Side-chain recognition of a carboxymuconolactone decarboxylase-like protein by a minibinder

The target is a bacterial protein containing a carboxymuconolactone decarboxylase-like domain. Its binding site is mostly helical and mixes hydrophobic side chains with charged ones, many of them near the N-terminus.

Target sequence: MLRWIARRRLAAFERAFGYDTAYMREMLDASWTGFMRFAAVAKMAQHREGVPLDAWYAAKLSATVAEDCGPCTQLVVKMAEADGVSATVLRGILEGDDRAMGPDAALAQRFTRATLAHHLEAATLRAQIIARWGERGVVSLALVIAASRVFPTVKYALGHGKTCSRIRIGNIETRPALAPVAV

Starting minibinder, 64 residues: RREKLREVLEAAREIGFPQIEDEEDVRAFVRVDRELADMFRHAIDPPIDAALELAEDYLEEADN

All structures and binding outcomes described here are computed predictions, not measurements. Each round makes substitutions in the working design, the best binder so far, and is judged against it.

1. For D38R+F40R+I44N, the predicted binding outlook is strongly negative. In the working design, binder Asp38 forms a salt bridge with target Lys43, Phe40 rests against target Arg9, Leu10 and Phe13, and Ile44 only grazes the site. The variant cannot be placed reliably, so its contacts are unknown. Losing an aromatic ring and bringing two arginines toward positive charges are both plausible causes. The starting design is kept.

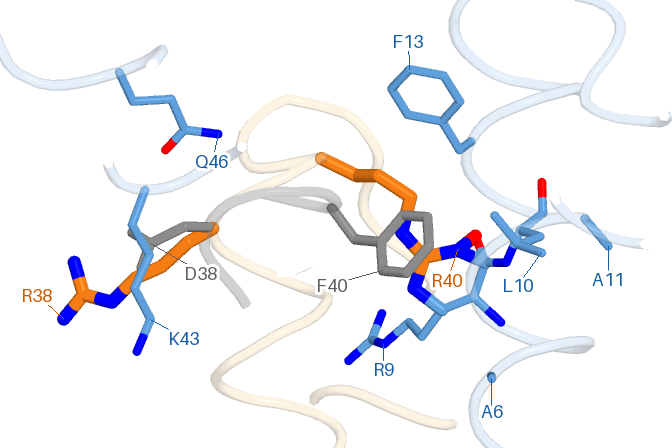
D38R+F40R near target Arg9, Leu10, Phe13, Lys43 and Gln46, with old side chains gray, new ones orange and target residues blue. In every panel, a dashed line is a polar contact in that particular model; the description keeps to bonds found in a majority of the models.

2. The computed verdict on I15L+F40Q+A43L is a large loss. Binder Ile15 originally lies against target Trp4, and Ala43 against target Ala12 and Phe13. No dependable arrangement emerges after the change. Glutamine may be too polar for the surface Phe40 covers, and leucine may crowd the space that fits Ala43, but these effects cannot be separated. The set is discarded.

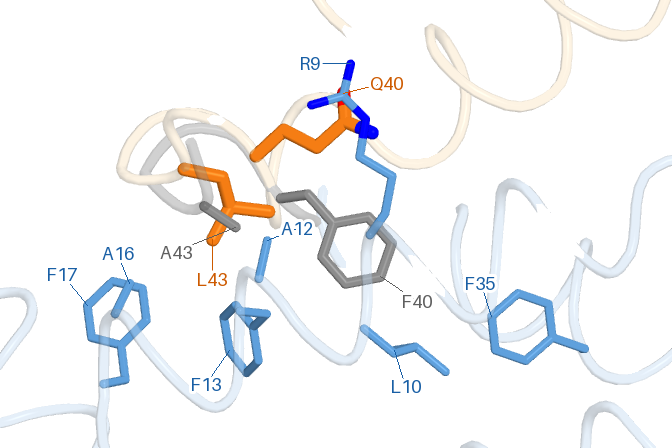
A43L and F40Q beside target Arg9, Leu10, Ala12 and Phe13.

3. With G16S, predicted binding holds steady. Binder Gly16, in the loop after the first helix, makes a backbone hydrogen bond to target Trp4. Serine merely brushes that residue, and the backbone bond from binder Ile15 to target Arg8 also disappears. Neither bond seems decisive, and glycine stays.

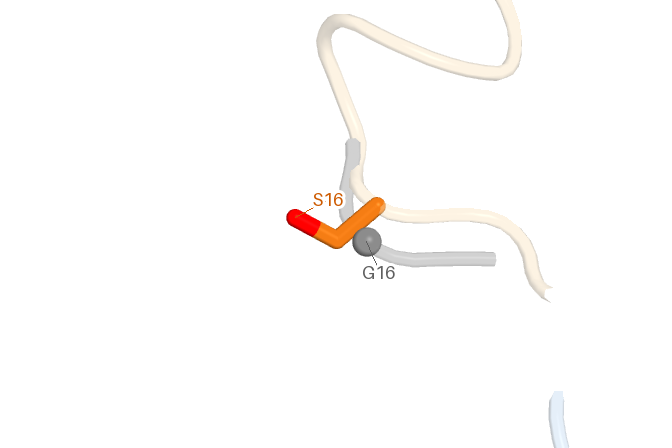
G16S, with no target residue near enough to be drawn.

4. The binder is altered by D38Q, and its modelled grip stays about as it was. At this second-helix position, glutamine preserves the packing against target Ala42 and Lys43 and the backbone hydrogen bond to target Gln46, but gives up the salt bridge. Binder Met39 meanwhile trades target Phe35 for Met24 and Ala42. Either the charge pair contributes little or the repacking offsets its loss. Asp38 is retained.

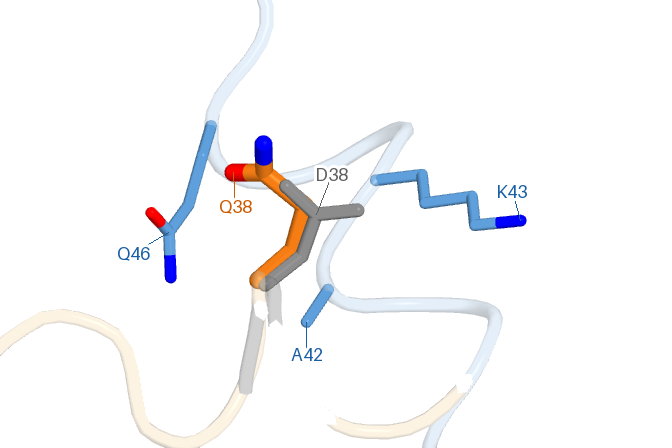
D38Q next to target Ala42, Lys43 and Gln46.

5. The predicted outlook for D33R+D38N+A43M is much weaker binding. Binder Asp33 and Asp38 ordinarily pair with target Arg9 and Lys43, while Ala43 sits against target Ala12 and Phe13. The variant has no trustworthy placement. Removing both acids, setting an arginine opposite Arg9 and enlarging a small loop residue could each contribute. None is carried forward.

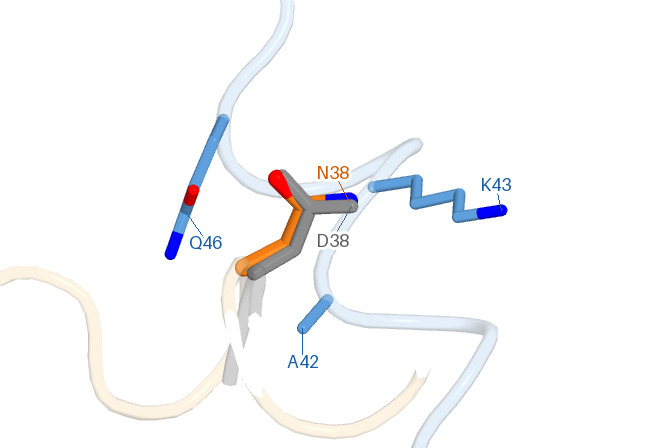
D38N with target Ala42, Lys43 and Gln46.

6. For D33S+E35P+F40L, the computed verdict is a heavy loss. The substitutions replace the binder's acid facing target Arg9, its glutamate touching target Met36 and its ring beside target Leu10 and Phe13. How the variant would dock is unresolved. Proline lacks an amide hydrogen and may distort the second helix, while leucine offers less surface than phenylalanine. The working design stands.

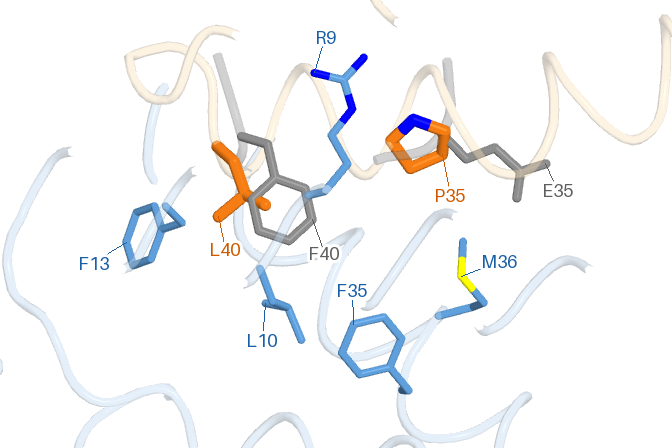
F40L and E35P near target Arg9, Leu10, Phe13 and Met36.

7. With D25Q, binding is expected to stay about level. Binder Asp25, in the second helix, leans on target Met1, which glutamine scarcely reaches. Binder Ile15 also parts from target Trp4, and binder Phe17 from target Met1. These contacts appear to tolerate some rearrangement, but the substitution brings no advantage and is left behind.

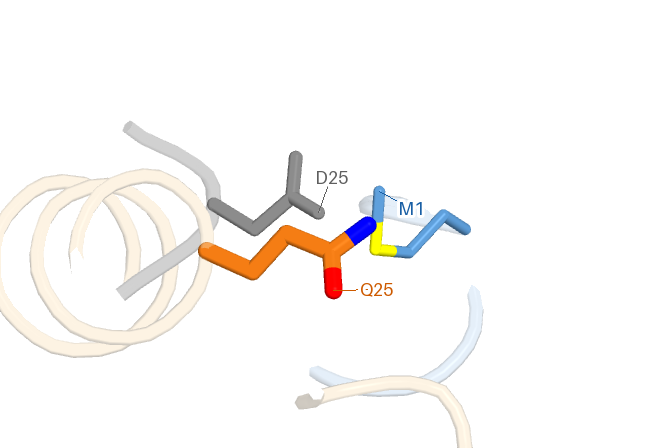
D25Q beside target Met1.

8. The binder receives I48L, and its predicted grip tightens. In the third helix, Ile48 meets target Arg8 and Arg9, whereas leucine meets only Arg9. Binder Gln19 gains contact with target Trp4 as Ile15 loses it, and binder Phe17 leaves target Met1. The contacts do not explain the gain, although leucine's greater preference for helices may help. Leu48 enters the working design.

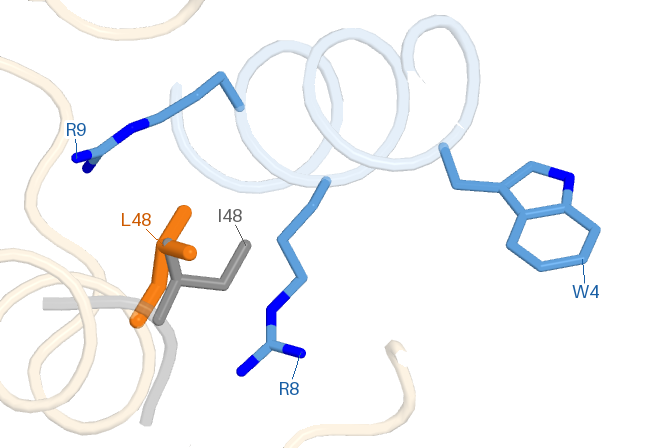
I48L near target Trp4, Arg8 and Arg9.

9. The modelled binding outlook for D38R is negative. Arginine still lies against target Ala42 and Lys43 and adds a backbone hydrogen bond to target Gln46, but the salt bridge is gone. Binder His42 gains target Ala82, and binder Met39 loses target Phe35. Since neutral glutamine is tolerated here, repulsion from Lys43 is a likelier cause than the missing bridge alone. Asp38 remains.

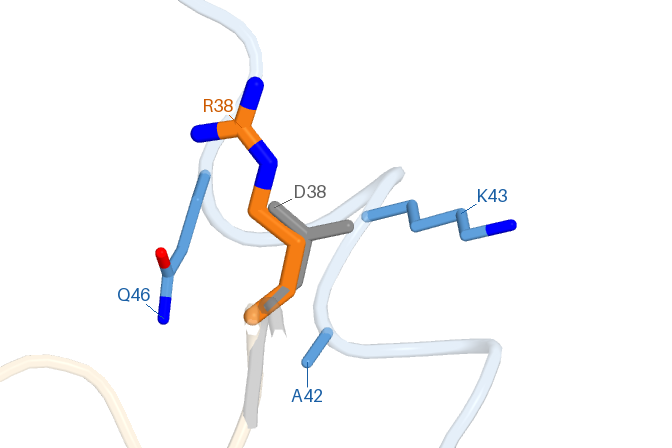
D38R alongside target Ala42, Lys43 and Gln46.

10. On L36F+M39L+F40L, the computed verdict is a large loss. The original residues form a hydrophobic face on the binder's second helix. Leu36 touches target Ala6 and Met36; Met39 reaches target Met24, Phe35, Phe38 and Ala39; and Phe40 covers target Arg9, Leu10 and Phe13. No credible complex is obtained even though every replacement is nonpolar, which suggests that shape matters as well as hydrophobicity. The set is dropped.

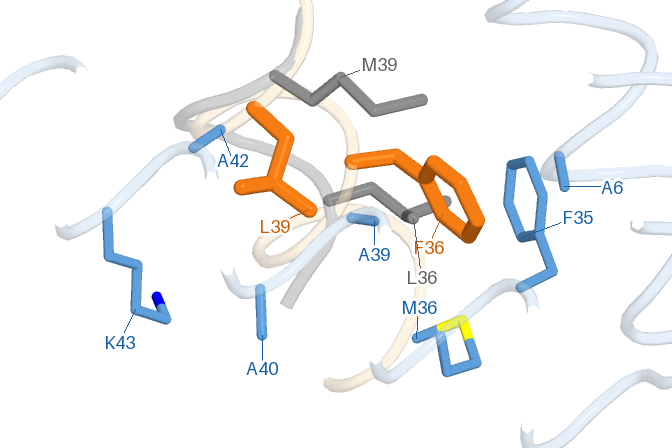
M39L and L36F, laid onto the earlier design's pose, near target Ala6, Phe35, Met36 and Ala39.

11. With R41L, predicted binding weakens. Binder Arg41, in the loop after the second helix, hydrogen-bonds to target Gln46 and forms a salt bridge with target Asp83. Leucine instead nestles against target Phe17, Gln46 and Met79, while binder His42 loses its contact with that phenylalanine. The new packing apparently fails to repay the lost polar interactions, and Arg41 is kept.

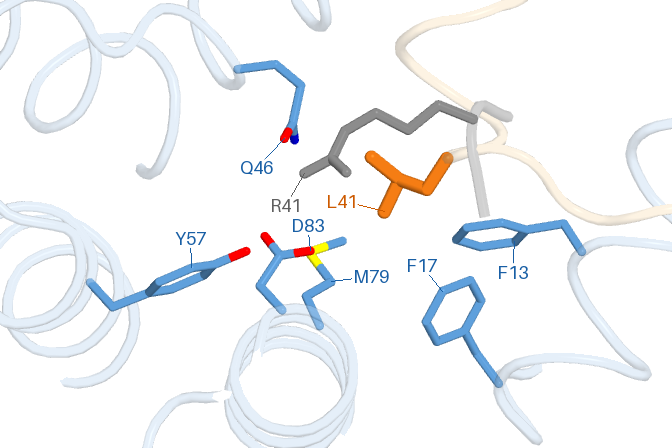
R41L among target Phe17, Gln46, Met79 and Asp83.

12. The binder is altered by L48M, and its modelled hold strengthens. Where leucine touches only target Arg9, methionine spans Ile5, Arg8 and Arg9. Binder Ile15 and Gly16 recover their contacts with target Trp4 as Gln19 loses its own, and binder Phe17 returns to target Met1. A flexible, unbranched side chain probably suits this surface, since arginines offer nonpolar stems beneath their charged tips. Met48 is carried forward.

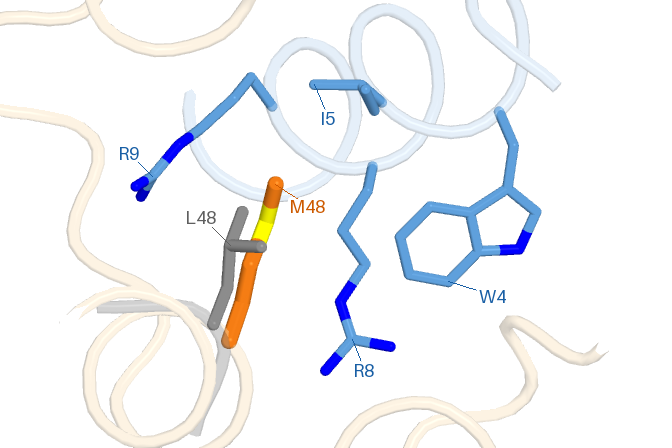
L48M with target Trp4, Ile5, Arg8 and Arg9.

13. For L36Y, the predicted outlook is strongly negative. Tyrosine keeps leucine's contacts with target Ala6 and Met36, reaches target Arg9 and hydrogen-bonds to the backbone of target Ile5. Elsewhere some packing is gained, but binder Val32 loses target Ile5 and binder Asp45 loses its salt bridge to target Arg15. The contacts alone hardly explain so large a decline; the ring may strain the fit or bury its hydroxyl at a cost. Leu36 stays.

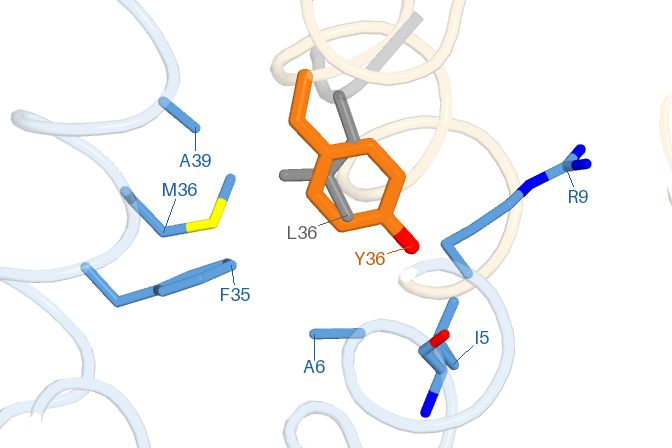
L36Y among target Ile5, Ala6, Arg9 and Met36.

14. The computed verdict on I20P+D33N+H42G is a gain. Binder position 20, in a loop, has no persistent target contact before or after. Asn33 holds target Arg9 by a hydrogen bond in place of a salt bridge. Gly42 only skims target Ala16 and Phe17, giving up histidine's packing and its hydrogen bond to target Asp83. Binder Pro18 and Met48 now reach target Trp4, although backbone bonds to target Trp4 and Arg9 lapse. Proline may stiffen one loop and glycine ease the turn of the other, but no single substitution can be credited. All three join the working design.

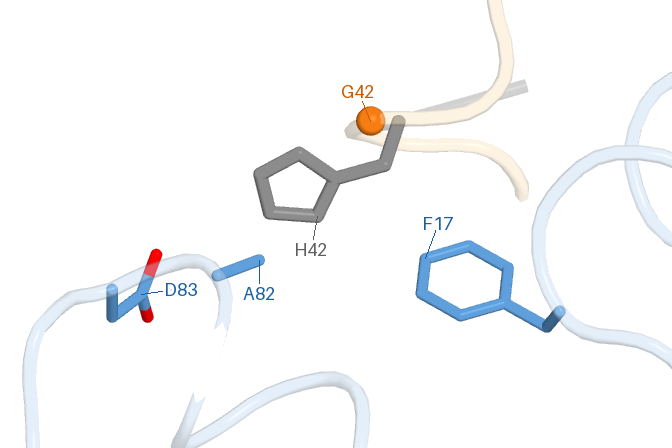
H42G near target Phe17, Ala82 and Asp83.

15. With I15M+M39W+G42W, predicted binding weakens sharply. Binder Met15 reproduces isoleucine's contacts. Trp39 adds target Leu10, Phe35 and Ala42 to methionine's partners, and Trp42 lies against target Phe17, Gln46 and Met79 while hydrogen-bonding to Asp83. Binder Asp38, however, loses target Ala42 and its bridge to Lys43. The bulky indoles may wedge the surfaces out of register despite touching more residues. The working design is unchanged.

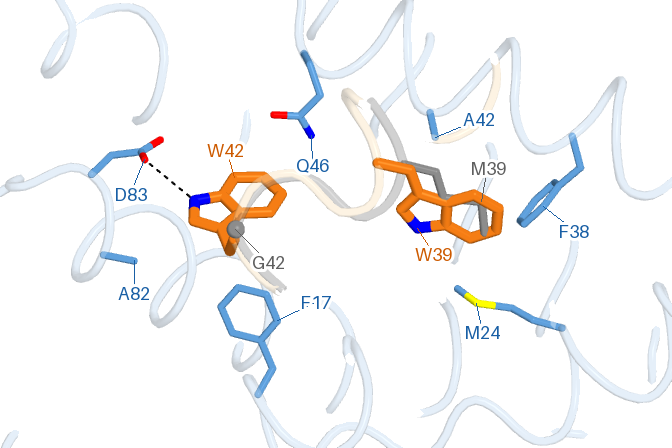
M39W and G42W amid target Phe17, Met24, Phe38, Gln46 and Asp83.

16. The binder takes on A28I+F29D+E35Q, and its expected grip loosens greatly. Along the second helix, Ile28 settles against target Leu2, which alanine hardly reaches, while Asp29 and Gln35 retain contact with target Ile5 and Met36, respectively. Binder Leu36 gains target Arg9 and Phe35, but binder Ile15 leaves target Trp4 and Asp38 loses its packing against target Ala42 and Lys43. Replacing a ring with a carboxylate beside hydrophobic Ile5 is a plausible cause, though it is not tested alone. The set is rejected.

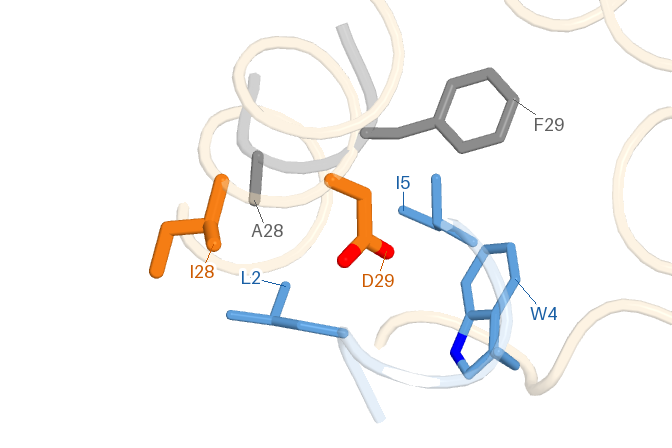
F29D and A28I beside target Leu2, Trp4 and Ile5.

The best design overall comes from round 14 and carries I20P+D33N+H42G+I48M relative to the start. It is predicted to bind far better than the starting design, with a confidently modelled interface.

Final sequence: RREKLREVLEAAREIGFPQPEDEEDVRAFVRVNRELADMFRGAIDPPMDAALELAEDYLEEADN

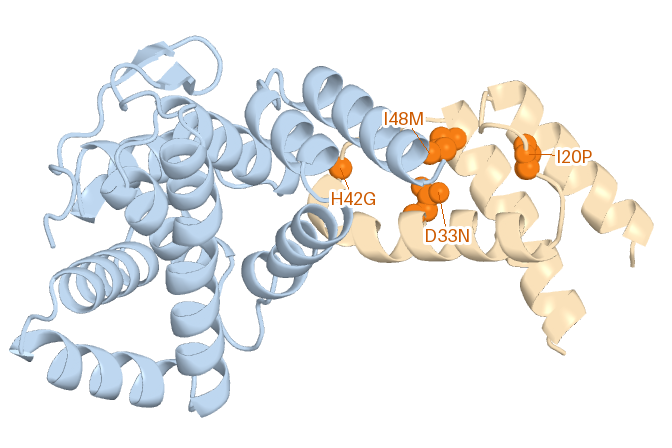
The whole final complex, with the target pale blue, the binder pale orange and side chains that differ from the start as orange spheres.

Against this target, the predictions favor a binder with a closely fitted hydrophobic helix face. Binder Phe29 and Val32 cover target Ile5, Leu36 meets target Ala6 and Met36, Met39 reaches target Met24, Phe38 and Ala39, and Phe40 lies against target Leu10 and Phe13. Binder Ile15, Phe17 and Pro18 add packing around target Trp4. The clearest single-position preference is at binder position 48, where methionine is favored over leucine, and leucine over isoleucine.

Around this core, the favored design complements the target's charges: binder Arg41 pairs with target Asp83, and binder Asp45 and Asp49 with target Arg8 and Arg9. Binder position 38 accepts aspartate or glutamine, while Pro20, Asn33 and Gly42 are supported only as a group.

The predictions argue against tyrosine at binder position 36, arginine at 38 and leucine at 41. With less certainty, because the substitutions come in combinations, they also discourage replacing Phe40, enlarging Ala43, or placing an acid at 29, proline at 35 or tryptophans at 39 and 42. Matching shape and charge appears to serve predicted binding better than adding bulk.